The target was a STAS domain-containing protein from Saccharibacillus.

Target sequence: MTEKYNVEVDRAKKLFIATVGGFFQMSDAEGFALKFMQEGSTIQASEYTLVVDASGLATVKQDLLDMLEQAFQMYMTLGFKKIYMVESKSAITSIQIRKIAEKTHFSGELVKSLDDVK

Starting nanobody (VHH) sequence, numbered sequentially along the chain: QLQLVESGGGLVQAGGSMRLSCAASRNIADDWMGWHRQAPGKQRELVAKIFGDSIDYADSVKGRFTISRDNTKNTVYLQMNSLKVEDTAVYYCAAIVYRSFRPYWGQGTQVTVSS

Every structure described here, and every rise, fall or lack of change in binding, was computed rather than measured.

Against the target, the A94->F/Y98->A mutant was predicted to perform better than the starting nanobody. Both mutations lay in CDR3. A94 had made no lasting contact, whereas the larger phenylalanine reached target T77. Y98 had rested against target L34, M37 and Q38, hydrogen bonding to Q38, while alanine only grazed M37. Elsewhere, binder W32 traded target T77 for F36 and G40, and binder K49 gained a hydrogen bond to the backbone of target L78. The new contacts may have outweighed those lost, and the pair was carried forward as the running best.

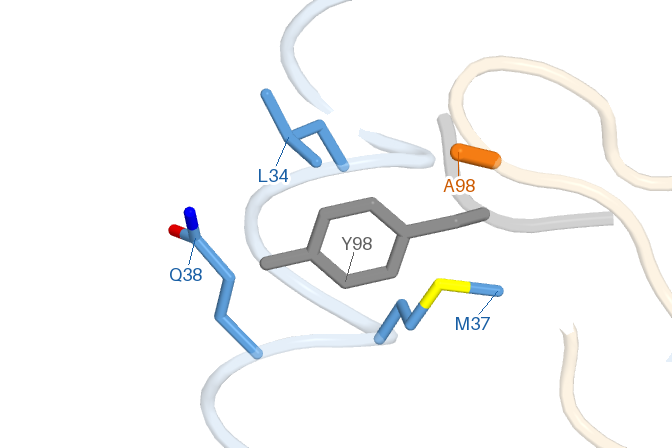
Y98->A beside target L34, M37 and Q38, with the old side chain in gray, the new one in orange and target residues in blue. Dashes in these pictures mark polar contacts in a single prediction; some don't hold up in repeat predictions, and the text doesn't count them.

As a result of D56->W/R99->K, predicted affinity decreased sharply, and the running best was kept. In CDR2, D56 had lain against target Q44 and hydrogen bonded to the backbone of target A45. Tryptophan kept the Q44 contact without the bond, and binder H36 lost its hold on target T77. In CDR3, lysine met target E30 and L34 just as arginine had, which made position 56 the likelier source of the loss.

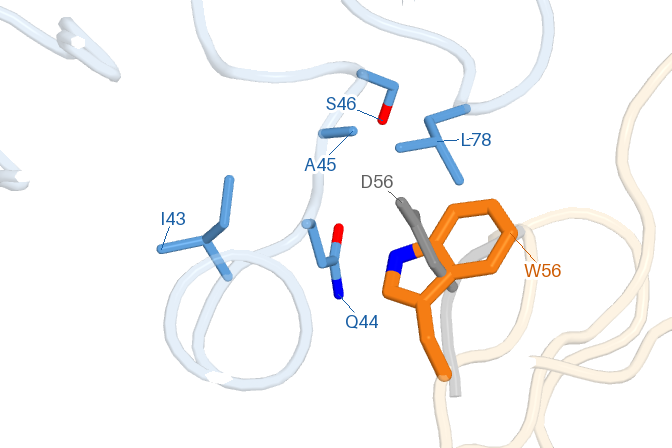
D56->W with target I43, Q44, A45, S46 and L78.

After D56->G/Y57->F, the modelled interface was far less stable than that of the running best. Glycine, having no side chain, lost the bond to target A45 and only brushed Q44. Next door in CDR2, Y57 had skimmed target S46, while F57 formed a hydrogen bond to target Q44 through its own backbone. That bond apparently could not make up for the missing aspartate, although the mutations were not separated.

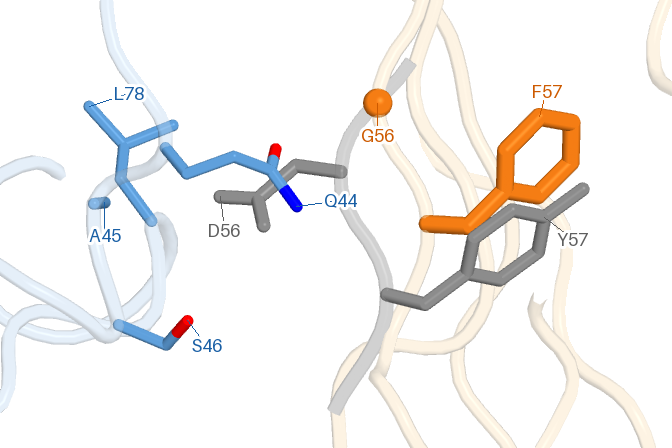
D56->G/Y57->F with target Q44, A45, S46 and L78.

The consequence of D56->T/R102->L for complex formation was a large predicted loss. Threonine is small and polar, yet it made only glancing contact with target Q44, A45 and S46 and did not reproduce the aspartate's hydrogen bond. In CDR3, leucine sat against target Q70 as arginine had. This suggested that polarity alone was not enough at position 56, though a cost from the leucine could not be excluded.

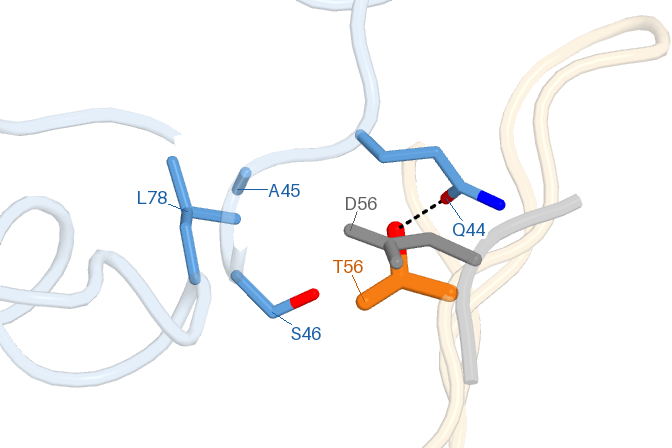
D56->T alongside target Q44, A45, S46 and L78.

In the presence of S54->G/I96->N, predicted binding appeared diminished. Glycine in CDR2 gave up the serine's hydrogen bond to the backbone of target S41. In CDR3, I96 had nestled against target M74, T77 and L78, whereas asparagine only grazed M37 and M74, and binder F94 also came away from T77. A polar amide is a poor match for such a largely nonpolar helical surface, so either mutation could have contributed.

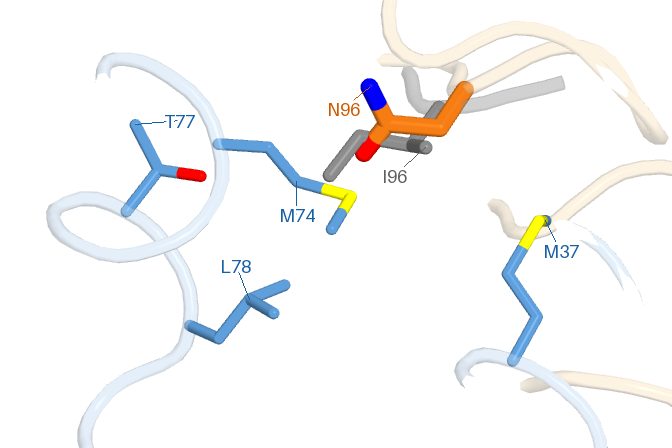
I96->N with target M37, M74, T77 and L78.

The F101->S form was predicted to perform on a par with the running best, which stayed in place. The phenylalanine in CDR3 had spread across target A29, F32, A33, M67, Q70, A71 and M74, and serine retained only Q70, A71 and M74. The contacts did not explain why so much hydrophobic packing could be removed at no evident cost.

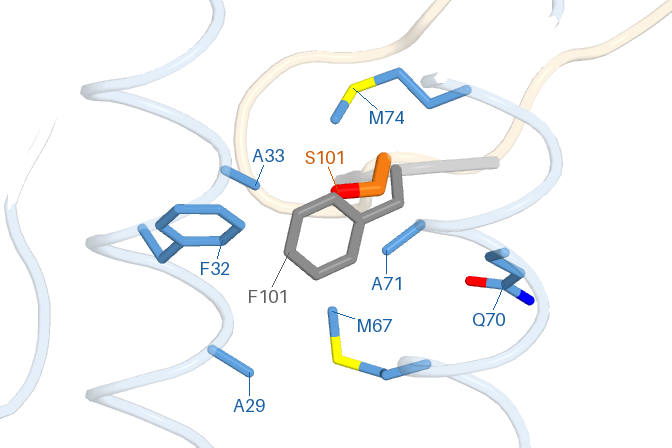
F101->S among target A29, F32, A33, M67, Q70, A71 and M74.

As a result of F94->L, computed affinity decreased. Leucine scarcely reached target T77, where the phenylalanine ring had rested. In the binder's framework, H36 lost its packing against target T77 and L46 came away from target G79, although binder F101 picked up target F36 and M37. This single mutation showed that position 94 mattered in the model, probably because it needed the ring's reach and shape as well as its hydrophobicity.

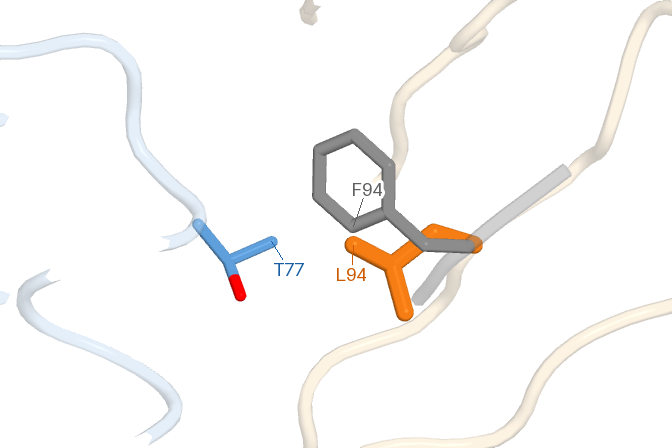
F94->L next to target T77.

The interface after D56->Y was predicted to be much less stable. Tyrosine leaned on target S46, abandoning the aspartate's contact with Q44 and its bond to the A45 backbone. Binder H36 and L46 also lost their packing against target T77 and G79, respectively. Here the loss could be assigned to position 56 alone. A compact carboxylate is a good acceptor for a backbone NH, and the absence of that bond was common to tryptophan, glycine, threonine and tyrosine.

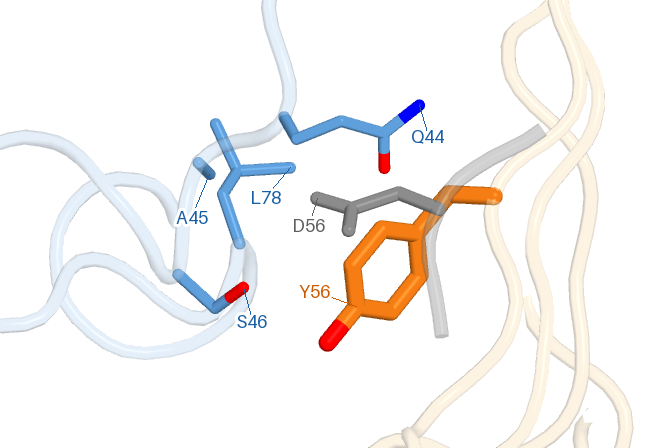
D56->Y with target Q44, A45, S46 and L78.

For S54->D/F94->S, the computed effect on complex formation was a loss. Aspartate hovered near target S41, I43 and Q44 without the bond that S54 had made to the S41 backbone. Unlike a hydroxyl, a carboxylate cannot donate a hydrogen bond. Serine at 94 made no persistent contact, and binder W32 and K49 lost the interactions they had gained in the first mutant. Both mutations thus offered plausible causes.

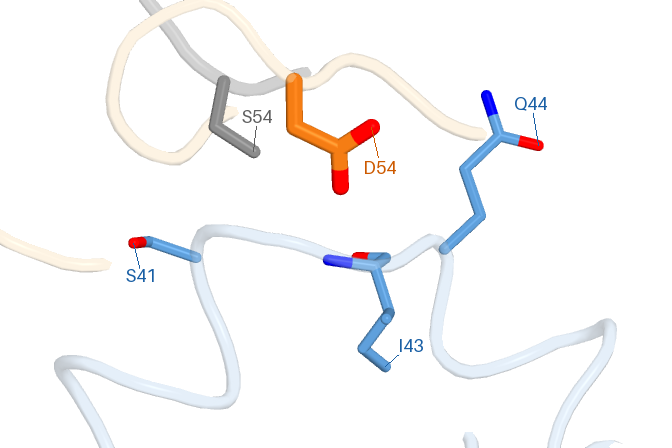
S54->D near target S41, I43 and Q44.

With S54->N/A98->Y present, modelled binding appeared unaffected, and neither mutation was kept. Asparagine, which can donate hydrogen bonds, preserved the link to the backbone of target S41 and also bonded to that of I43. Tyrosine at 98 lay against target L34, where alanine had only skimmed M37, but did not recover its original bond to Q38. The added contacts brought no clear net benefit.

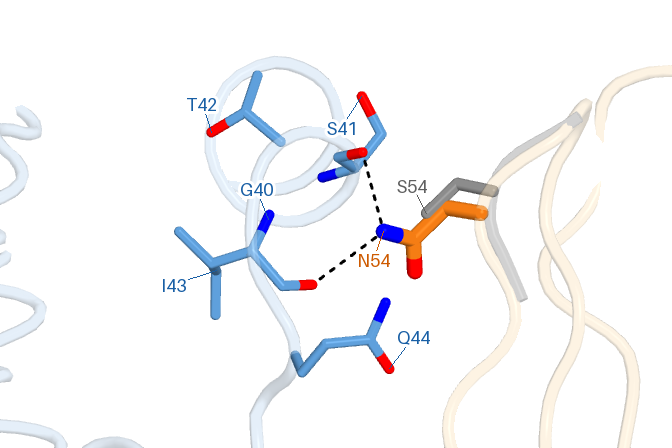
S54->N with target G40, S41, T42, I43 and Q44.

Against the target, the F51->M/P103->Y form was predicted to perform far worse than the running best. In CDR2, methionine kept the phenylalanine's contact with target M37 but not with S41. In CDR3, tyrosine met target Q73 as proline had, yet binder F94 and I96 both lost contact with target T77. A bulky ring in place of the compact proline may have unsettled CDR3 against that helix, although the methionine's share was unknown.

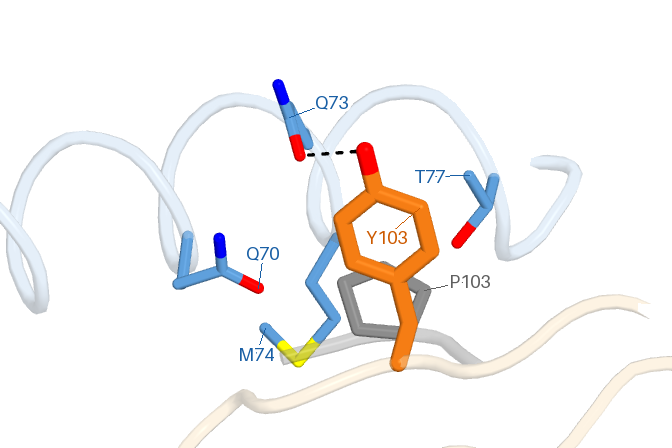
P103->Y beside target Q70, Q73, M74 and T77.

Following S54->N/R102->E, predicted affinity held, and the running best was unchanged. Asparagine again bonded to the backbone of target I43 as well as that of S41, the serine's partner. Glutamate lay against target Q70 as arginine had. That a charge reversal was tolerated suggested that position 102 did not need a positive charge in this background.

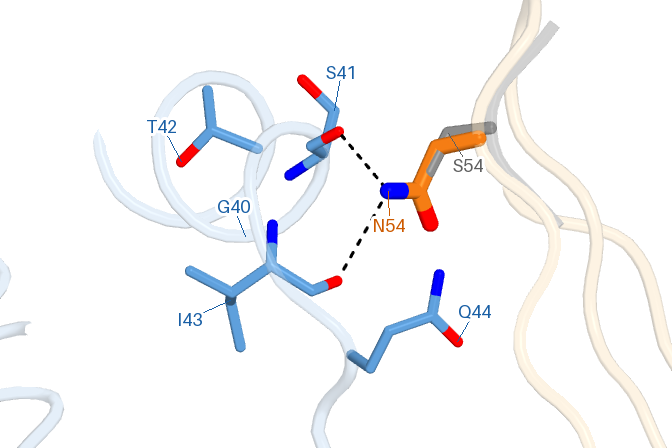
S54->N alongside target G40, S41, T42, I43 and Q44.

After P103->V, the modelled interface was plausibly more stable, and this mutant became the running best. Proline had rested on target Q73, whereas valine settled against target M74, a good nonpolar partner for a small branched side chain. The neighbouring binder R102 also formed a salt bridge with target D66. Releasing proline's backbone constraint may have let CDR3 fit the helix more closely, without the bulk that tyrosine had brought.

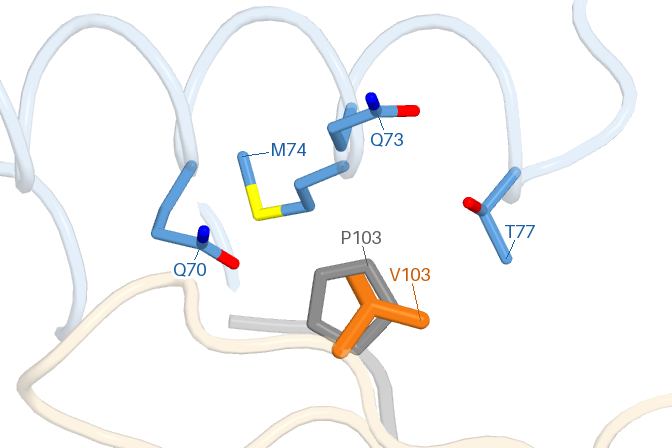
P103->V beside target Q70, Q73, M74 and T77.

The consequence of K49->Y/I55->T for complex formation was a predicted loss relative to the new running best. In CDR2, K49 had touched target L78 and hydrogen bonded to its backbone. Tyrosine still touched L78 but bonded to the backbone of target A45 instead, also lying against that residue. Position 55 bonded to target Q44 through its main chain, which threonine did just as isoleucine had, so the contacts pointed more toward position 49.

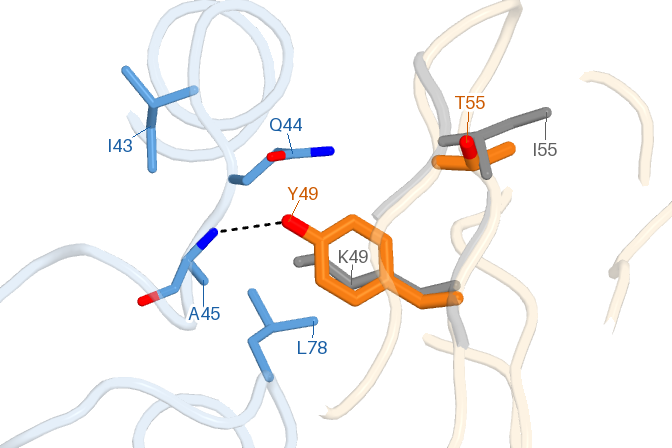
K49->Y/I55->T with target I43, Q44, A45 and L78.

In the presence of S54->G/F101->K, computed binding appeared diminished. Glycine once more forfeited the bond to the backbone of target S41. Lysine kept the phenylalanine's contacts with target A33, Q70, A71 and M74, but lost F32 and M67 and brought a charge to a mostly nonpolar patch. Since serine had been tolerated at 101, the new charge or the glycine seemed a likelier cause than removal of the ring.

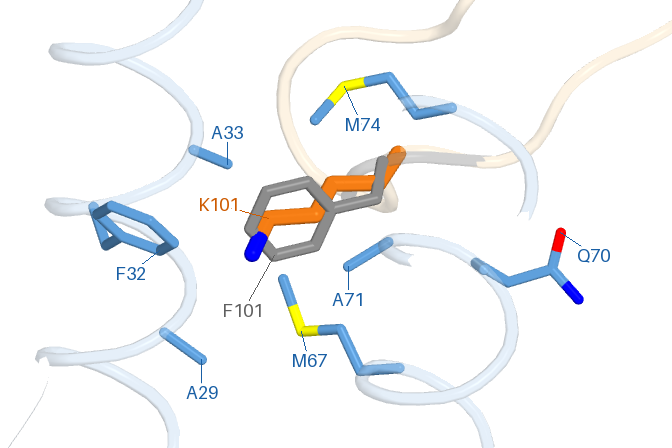
F101->K among target A29, F32, A33, M67, Q70, A71 and M74.

The K49->Y form was predicted to perform worse than the running best. Tyrosine again exchanged the lysine's bond to the backbone of target L78 for a bond to that of A45. Binder D56 gained hydrogen bonds to target S46, while binder W32 lost target F36. The mutation was therefore unfavorable even without I55->T. A slender, positively charged lysine may suit the exposed carbonyls at the end of the target helix better than a rigid ring does.

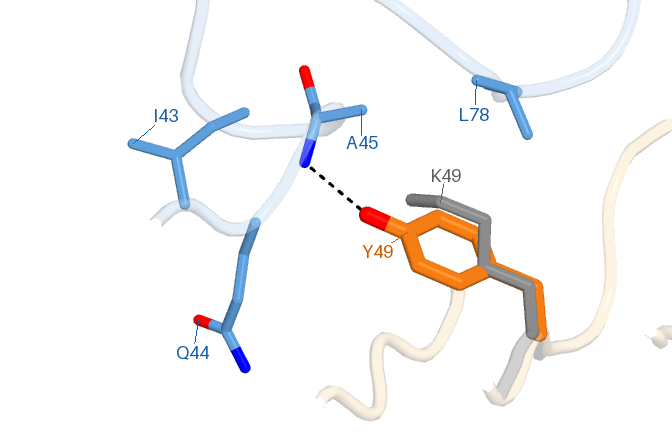
K49->Y with target I43, Q44, A45 and L78.

As a result of F51->L/A98->W, predicted affinity increased, and both mutations were kept. Leucine retained target M37 and let go of S41, much as methionine had. Alanine at 98 had contacted only target M37, whereas tryptophan covered A33, L34 and M37. Binder K62 gained a salt bridge with target E47, and binder W32 lost target F36 and G40. The broad indole on a nonpolar helix face was a plausible source of the gain, but neither mutation was tested alone.

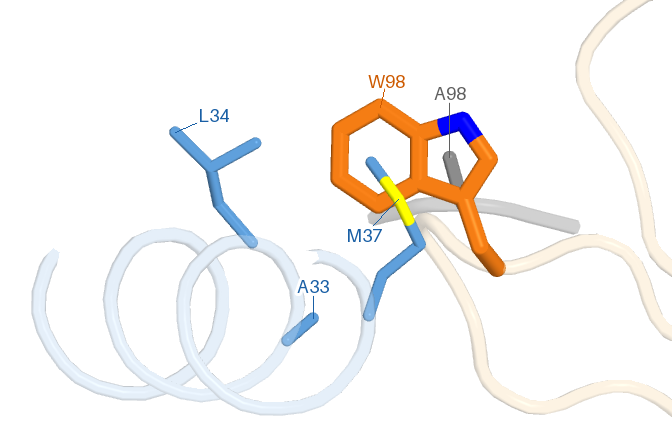
A98->W with target A33, L34 and M37.

This last mutant was the best overall and was predicted to bind far better than the starting nanobody, from which it differed by F51->L/A94->F/Y98->W/P103->V. Its interface was modelled with confidence.

Final sequence: QLQLVESGGGLVQAGGSMRLSCAASRNIADDWMGWHRQAPGKQRELVAKILGDSIDYADSVKGRFTISRDNTKNTVYLQMNSLKVEDTAVYYCFAIVWRSFRVYWGQGTQVTVSS

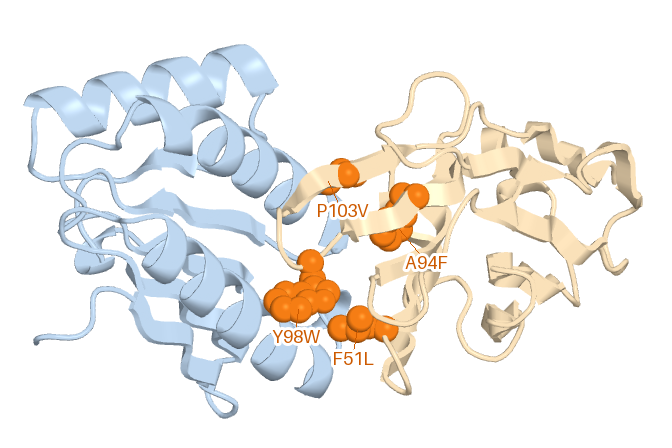
The whole final complex, with the target in pale blue, the binder in pale orange and the side chains that differ from the start as orange spheres.

Taken together, the predictions favored a binder that laid hydrophobic CDR3 side chains along the target's helices. That meant phenylalanine at 94 against target T77, isoleucine at 96 against M74, T77 and L78, and a compact valine at 103 against Q73 and M74. Tryptophan at 98 and leucine at 51 were favored as a pair around target M37. Binder F101 covered a wide area but could give way to serine, and position 102 accepted glutamate alongside S54->N.

The predictions also favored specific polar links from CDR2 to the target's backbone. Aspartate at 56, bonded to target A45, was the clearest preference, since every mutant that replaced it fared far worse. Position 54 appeared to want a hydrogen bond donor for target S41, either serine or asparagine, and lysine was preferred at 49 beside target L78.

Single mutations argued for avoiding tyrosine at binder positions 49 and 56 and leucine at 94. With less certainty, because they came in pairs, the predictions also disfavored other replacements of D56, glycine or aspartate at 54, serine at 94, asparagine at 96, lysine at 101 and tyrosine at 103.